Side-chain replacements in a minibinder designed against a Weissella ArpU family regulator

The target was an ArpU family transcriptional regulator from Weissella, or possibly one domain of it.

Target sequence: MRLQGGDAVGFLYTKELDEVATRAKVREFFEDDFPRLQQQAHIDYVSIKSPVISGMPGGGHYGNATDDKYSMHTQAKMYLAAINEAFEGLRQPYRHFMELRYYKQLTWEQISDRTPYSERQGQNIINEAFIMFAFAFADTLELRVFK

Starting binder sequence: MDMDAELTDEQAERFFAFFANNVDTPADPEEIQENLRRQYQGGRPPPTVAQLLEMAREFAEDELVAELEALLEELLA

A model of the two together, with the target as the first chain:
Amino acid sequence: MRLQGGDAVGFLYTKELDEVATRAKVREFFEDDFPRLQQQAHIDYVSIKSPVISGMPGGGHYGNATDDKYSMHTQAKMYLAAINEAFEGLRQPYRHFMELRYYKQLTWEQISDRTPYSERQGQNIINEAFIMFAFAFADTLELRVFK
Amino acid sequence: MDMDAELTDEQAERFFAFFANNVDTPADPEEIQENLRRQYQGGRPPPTVAQLLEMAREFAEDELVAELEALLEELLA
């Protein structure tokens, strides 16, 4: 299904995926950003909904720091929901391995003790799952790297 | 099928072999089988139908799980 005309040529130049770089970006995302998002989503709800102190004059318009904290909390929850949806789109056994590694935070030894796979096999499965995740998550954050 | 039923070593080996040769991964089927023996045999209580199906549902798609269920029914008949 090819378009005719000067504007239709773009799909003819499909970029090739850099799998090594893509895996590296996904690994860094789960090692660095994912724990940070989890912490930000657990911001103390009491501080966001601080009780009104009776008798204080002029509550004033609240500083941008308060709005920023609430916005970061909401953004973290959005990213975590999108991560969960991307996981649900992974076929097995790739989904389960990603859950064991990053939601349950098991070591490779613990994973191999609880699965039909060795540490090396589990690492290979996770590496392939990184590619799958990068495509499933692309609408939320571009982790794919093209050559 | 009785979910608490225990498999003999021979029945478990047939389950392991079918799983290992039909999962959607590049992993070596003989290595998968050795891992399963270590996990479920070797001085451990015999695995039950429930335990093996829980493992299967975590690591296999629904089609293979259904085939494994049918195999268990055949093995325990």

All structures and changes in binding described here were computed, and none was measured.

The first step was E58D, in binder helix 3, where E58 rested against target H96. Once it was introduced, the predicted interaction strengthened. D58 kept the H96 contact, so the shorter side chain may simply have placed its carboxylate more comfortably beside the histidine. This variant became the parent sequence.

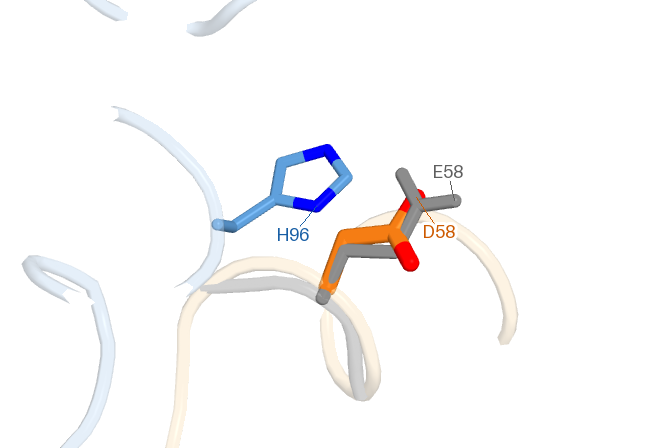
E58D beside target H96, with the old side chain in gray, the new one in orange and target residues in blue. Each close-up shows one of several predicted models, with close polar atoms joined by dashes; a bond that most other predictions lack is treated as absent in the text.

The next step, D58F, exchanged that aspartate at target H96 for an aromatic ring. Predicted affinity worsened. F58 still reached H96, which suggested that a small polar group suited the site better than hydrophobic bulk. D58 was retained.

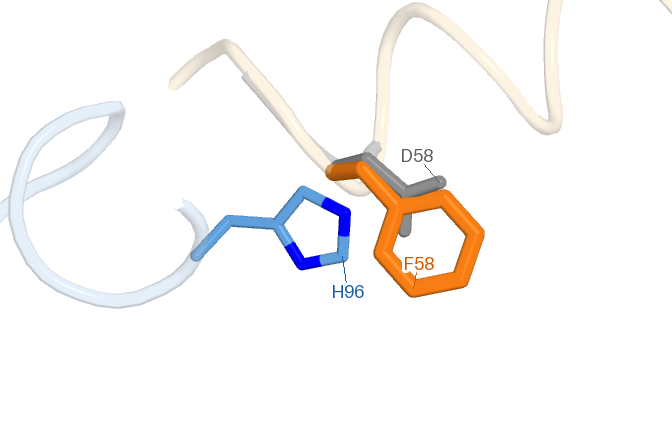
D58F beside target H96.

A12L in helix 1, P45E in a loop and V49A in helix 3 were then combined, all at binder positions without steady target contact. Binding was predicted to hold. The new residues also stayed clear of the target, and although binder P26 picked up target E128, no net benefit followed. The parent sequence was kept.

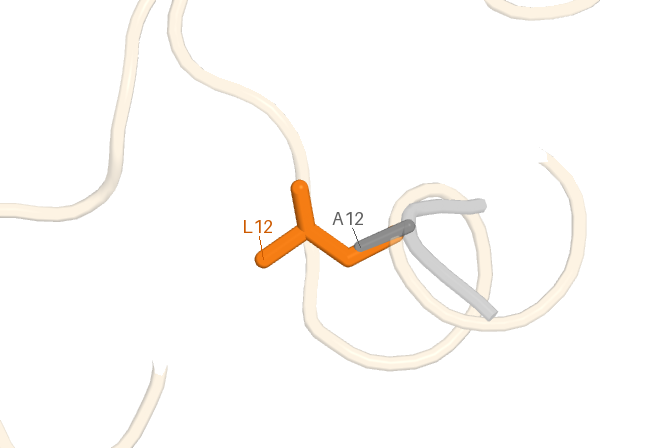
A12L, with no target residue close enough to be drawn.

The following step joined P26I, Q39N and A60L. Binder loop residues P26 and A60 grazed target Y94 and Q92, respectively, while Q39 in helix 2 hydrogen-bonded to the target backbone at T115. With these replacements, the modelled complex weakened. I26 reached target N124, N39 kept the hydrogen bond and L60 remained marginal. Elsewhere, binder V23 and T25 gained contacts with target P93 and I125, but binder E61 lost target R91. The decline could not be assigned to one replacement, and the set was dropped.

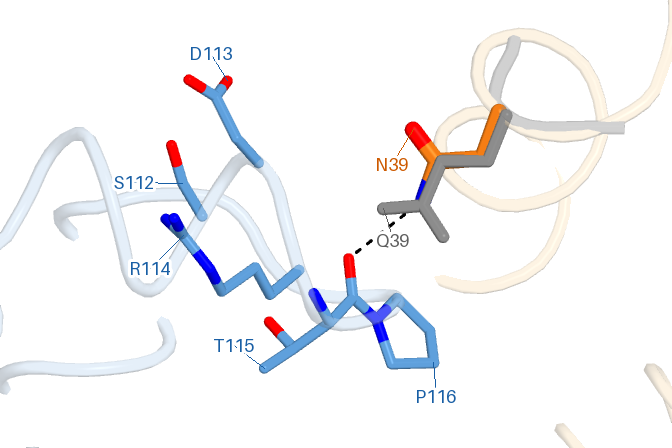
Q39N near target S112, D113, R114, T115 and P116.

A27L, F59L and E61V were applied together. Binder loop residue A27 lay against target Y117 and Q121, and F59 in helix 3 sat among target P93, H96, F97, T115, P116 and Y117. E61, in the loop beyond, leaned on target R91 and hydrogen-bonded to the Q92 backbone. Once these were introduced, the predicted interaction weakened. L27 added target I125, but L59 lost T115, V61 only brushed R91 and Q92, and binder N35 lost its contact with Y117. Losing either the aromatic ring or the hydrogen bond could have contributed, as could the bulk at position 27. None was carried forward.

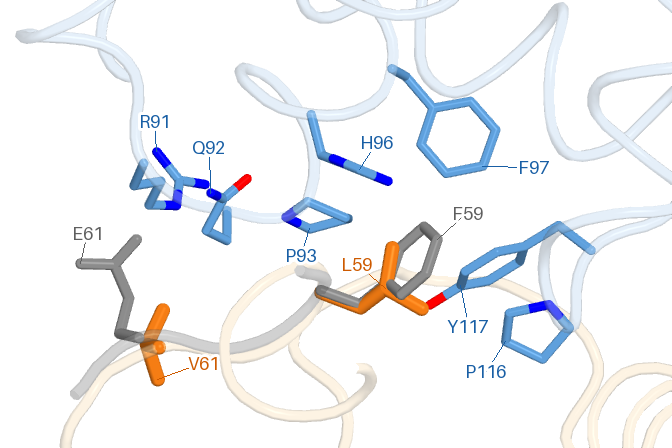
F59L and E61V among target R91, Q92, P93, H96, F97, P116 and Y117.

R57E reversed the charge of a helix 3 residue that only skimmed target Q92. Predicted affinity was maintained. E57 was equally peripheral, which probably explained why its charge mattered little. The parent sequence kept R57.

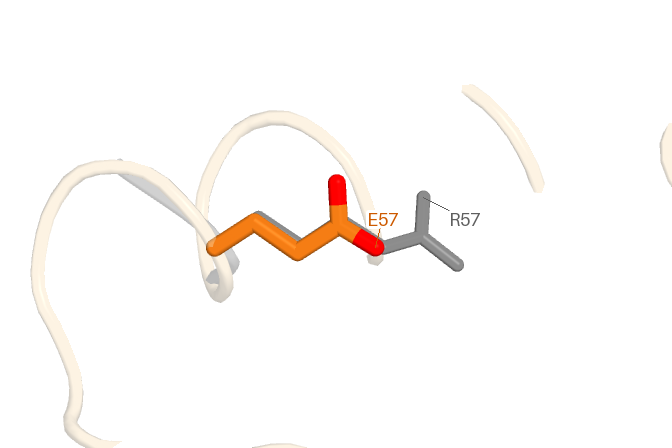
R57E, with no target residue close enough to be drawn.

V49A was next examined alone, at a helix 3 position away from the target. In the model, binding held. A49 made no lasting contact either, and the binder apparently tolerated the smaller side chain. The replacement was not adopted.

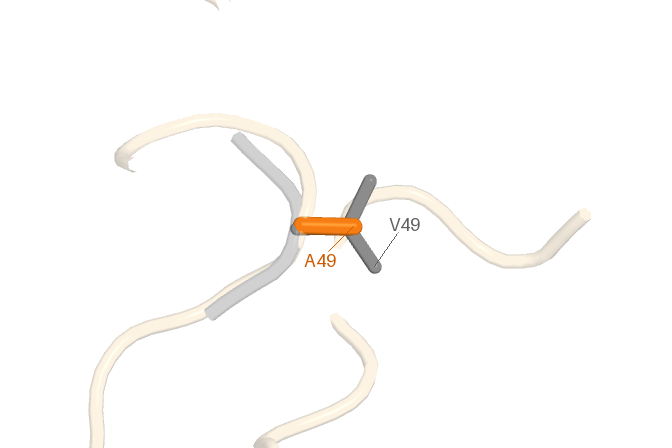
V49A, with no target residue close enough to be drawn.

A60L was also tested alone, enlarging the loop alanine that grazed target Q92. Owing to this replacement, the modelled complex weakened. L60 gained no firmer hold, and although binder T25 reached target I125, A27 lost target Q121 and N35 lost both Y117 and its hydrogen bond to Q121. The leucine may have shifted how the binder sat, and it could account for some of the earlier decline with P26I and Q39N. A60 stayed.

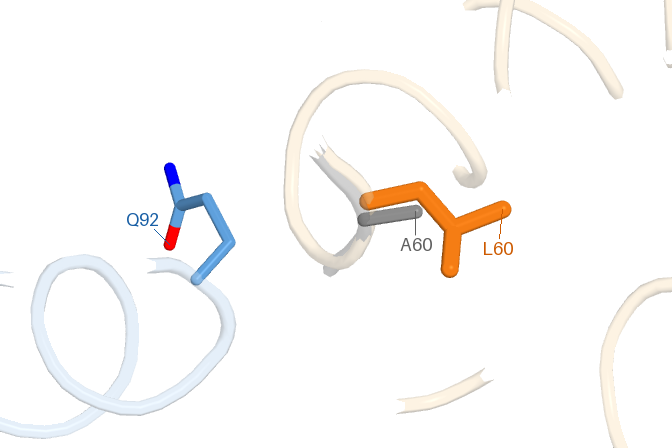
A60L beside target Q92.

D24Q neutralized a binder loop residue that formed a salt bridge with target R91 and a backbone hydrogen bond with target Y94. Once it was introduced, the predicted interaction persisted essentially unaltered. Q24 traded those contacts for a backbone hydrogen bond with R91, and binder P26 gained target E128. The salt bridge therefore seemed dispensable when another polar link took its place. The parent sequence was unchanged.

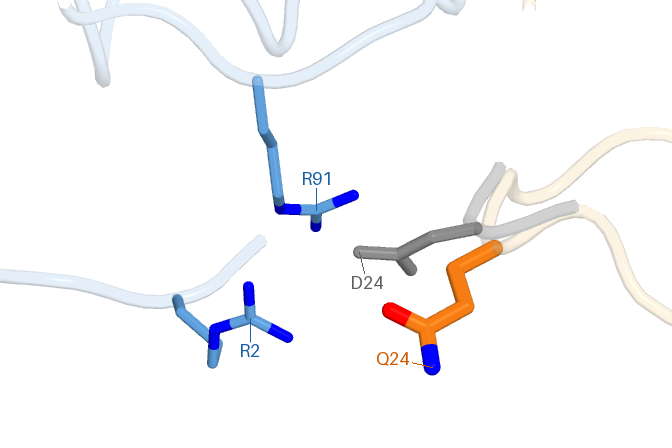
D24Q near target R2 and R91.

D24L placed a hydrophobic side chain at the same link to target R91 and Y94. Predicted affinity worsened. L24 made only glancing contact with target R91 through Y94, with neither salt bridge nor hydrogen bond. Together with D24Q, this suggested that polarity mattered more here than charge. D24 was retained.

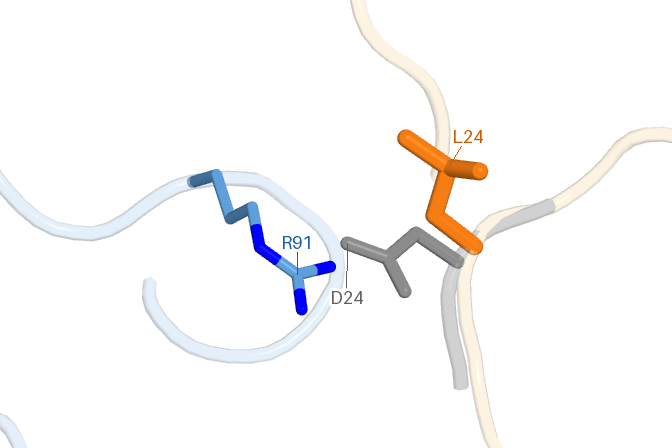
D24L beside target R91.

The next step combined D24G, A27Q and F59R, altering the partner of target R91, the alanine against Y117 and Q121, and the ring between P93 and P116. Binding was predicted to worsen greatly. The binder could not be placed reliably, so no new contacts could be read. A looser loop, crowding at position 27 and a charge in a largely hydrophobic site were all plausible causes, but none was isolated. The variant was discarded.

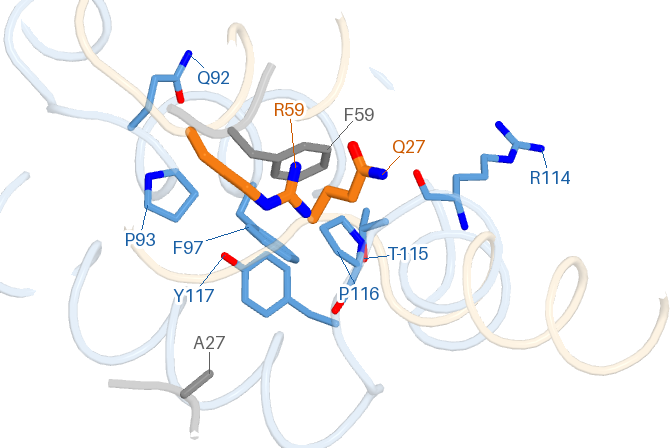
F59R and A27Q laid onto the pose of the parent sequence, near target Q92, P93, F97, R114, T115, P116 and Y117.

A12L, T25P and Q41M followed. Of the old residues, only T25, in the loop after helix 1, steadily touched the target, at P93. With these replacements, the modelled complex strengthened greatly. P25 nestled against target P93, Y94 and I125 and formed a backbone hydrogen bond with Y117, while L12 and M41 stayed off the interface. Binder Q39 gained contacts with target D113 and R114, including a hydrogen bond to the D113 backbone. These gains came despite the loss of the D24 bond to Y94 and of the I32 and N35 contacts with Y117. Proline may have stiffened the loop while supplying a nonpolar surface, although its share was not separated from the others. All three entered the parent sequence.

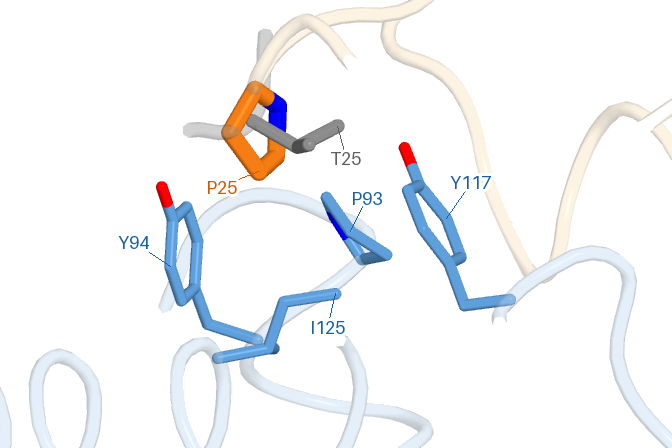
T25P among target P93, Y94, Y117 and I125.

Q39K changed the helix 2 glutamine that now hydrogen-bonded to the target backbone at D113 and T115 and lay against D113 and R114. Once it was introduced, the predicted interaction weakened. K39 bonded only to the R114 backbone. Binder F59 regained target Y117, but P25 lost I125 and its hydrogen bond to Y117. An amide can both donate and accept hydrogen bonds, and probably matched this stretch of backbone better than lysine, which only donates. Q39 was kept.

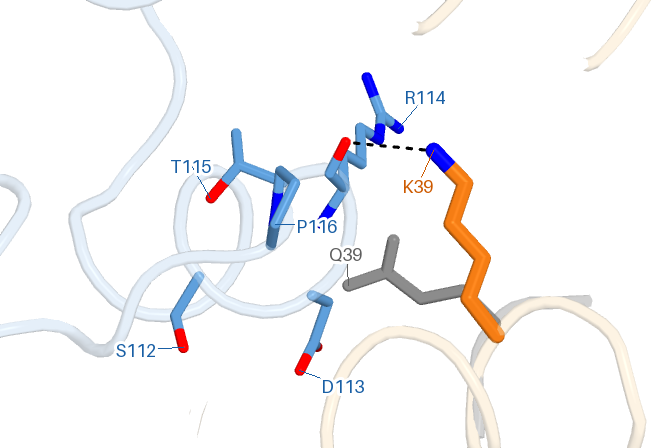
Q39K near target S112, D113, R114, T115 and P116.

A27V was then paired with the helix 2 replacements L36H and R38E. A27 touched target Y117 and Q121, L36 rested on P116, and R38 skimmed S112 and D113. Predicted affinity worsened sharply. V27 kept its neighbours, but neither H36 nor E38 held any steady contact, and binder P25 lost target P93, I125 and its bond to Y117. Binder F16, F19 and D28 found new contacts at target P116, Y117 and Q121, respectively, suggesting a shifted pose. Loss of the leucine against P116 was one possible cause among the three replacements, and none was adopted.

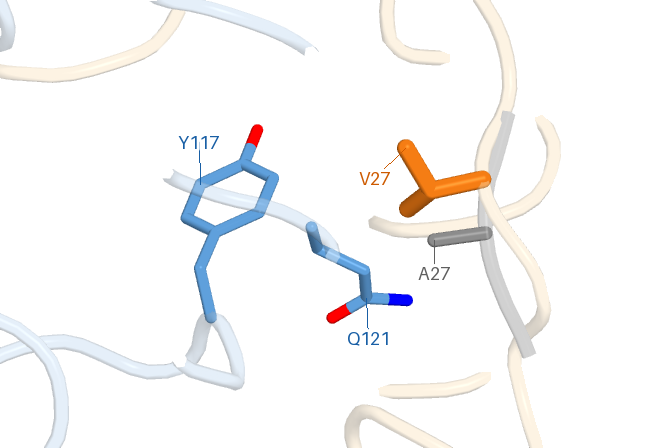
A27V beside target Y117 and Q121.

D28E, D58N and F59H made up another step. Binder loop residue D28 had no steady partner, D58 touched target H96, and F59 contacted P93, H96, F97, T115 and P116. Binding was predicted to hold. E28 remained free, N58 kept H96, and H59 preserved the phenylalanine's contacts except F97. Similar shapes appeared sufficient at positions 58 and 59, although opposing effects could have cancelled. The parent sequence stood.

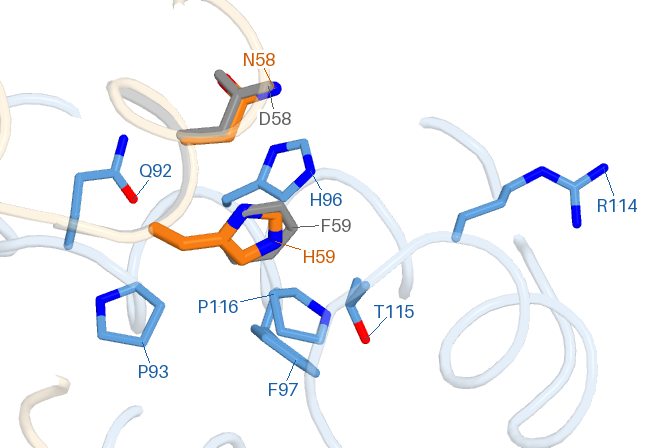
F59H and D58N near target Q92, P93, H96, F97, R114, T115 and P116.

A27K put a long, positively charged side chain in place of the alanine against target Y117 and Q121. Owing to this replacement, the modelled complex weakened greatly. K27 held no steady contact, and a new contact between binder F59 and target Y117 did not compensate. The site may have been too tight for lysine, with possible repulsion from nearby target R120. Limited room would also fit the declines in the combinations carrying L27, Q27 or V27. A27 was retained.

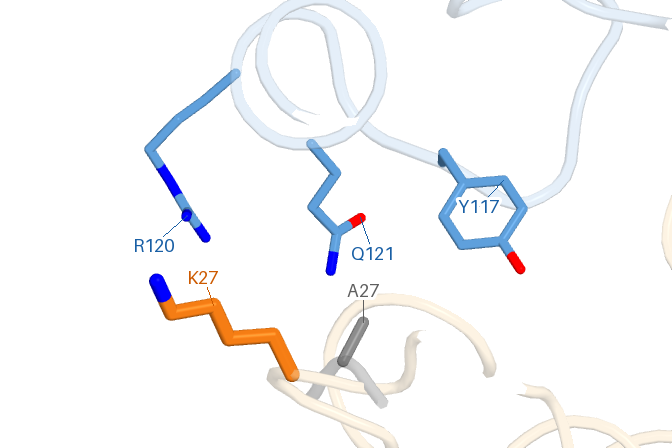
A27K near target Y117, R120 and Q121.

The best design overall carried A12L, T25P, Q41M and E58D. Its interface was modelled with confidence, and it was predicted to bind far better than the starting binder.

Final binder sequence: MDMDAELTDEQLERFFAFFANNVDPPADPEEIQENLRRQYMGGRPPPTVAQLLEMARDFAEDELVAELEALLEELLA

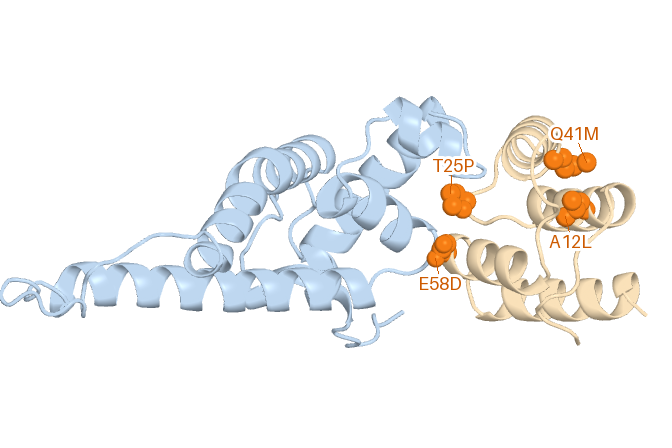
The final complex, with the target in pale blue, the binder in pale orange and side chains that differ from the start as orange spheres.

Overall, the predictions favored a binder that covered the target surface around P93, P116 and Y117 with nonpolar groups. The best arrangement used proline at binder position 25, a small alanine at 27 and an aromatic ring at 59, with F19, I32, N35 and L36 gathered around target P116. Around that centre, the predictions favored a polar residue at 24 facing target R91, glutamine at 39 along the target backbone from D113 to T115, and a short polar side chain, preferably aspartate, at 58 beside target H96. Binder E61 added contacts with target R91 and Q92, though it was never varied alone. Positions 49 and 57 tolerated the changes tried. The predictions disfavored bulky hydrophobic residues at 24, 58 and 60, lysine at 27 or 39 and, less certainly, any enlargement of A27 or loss of L36.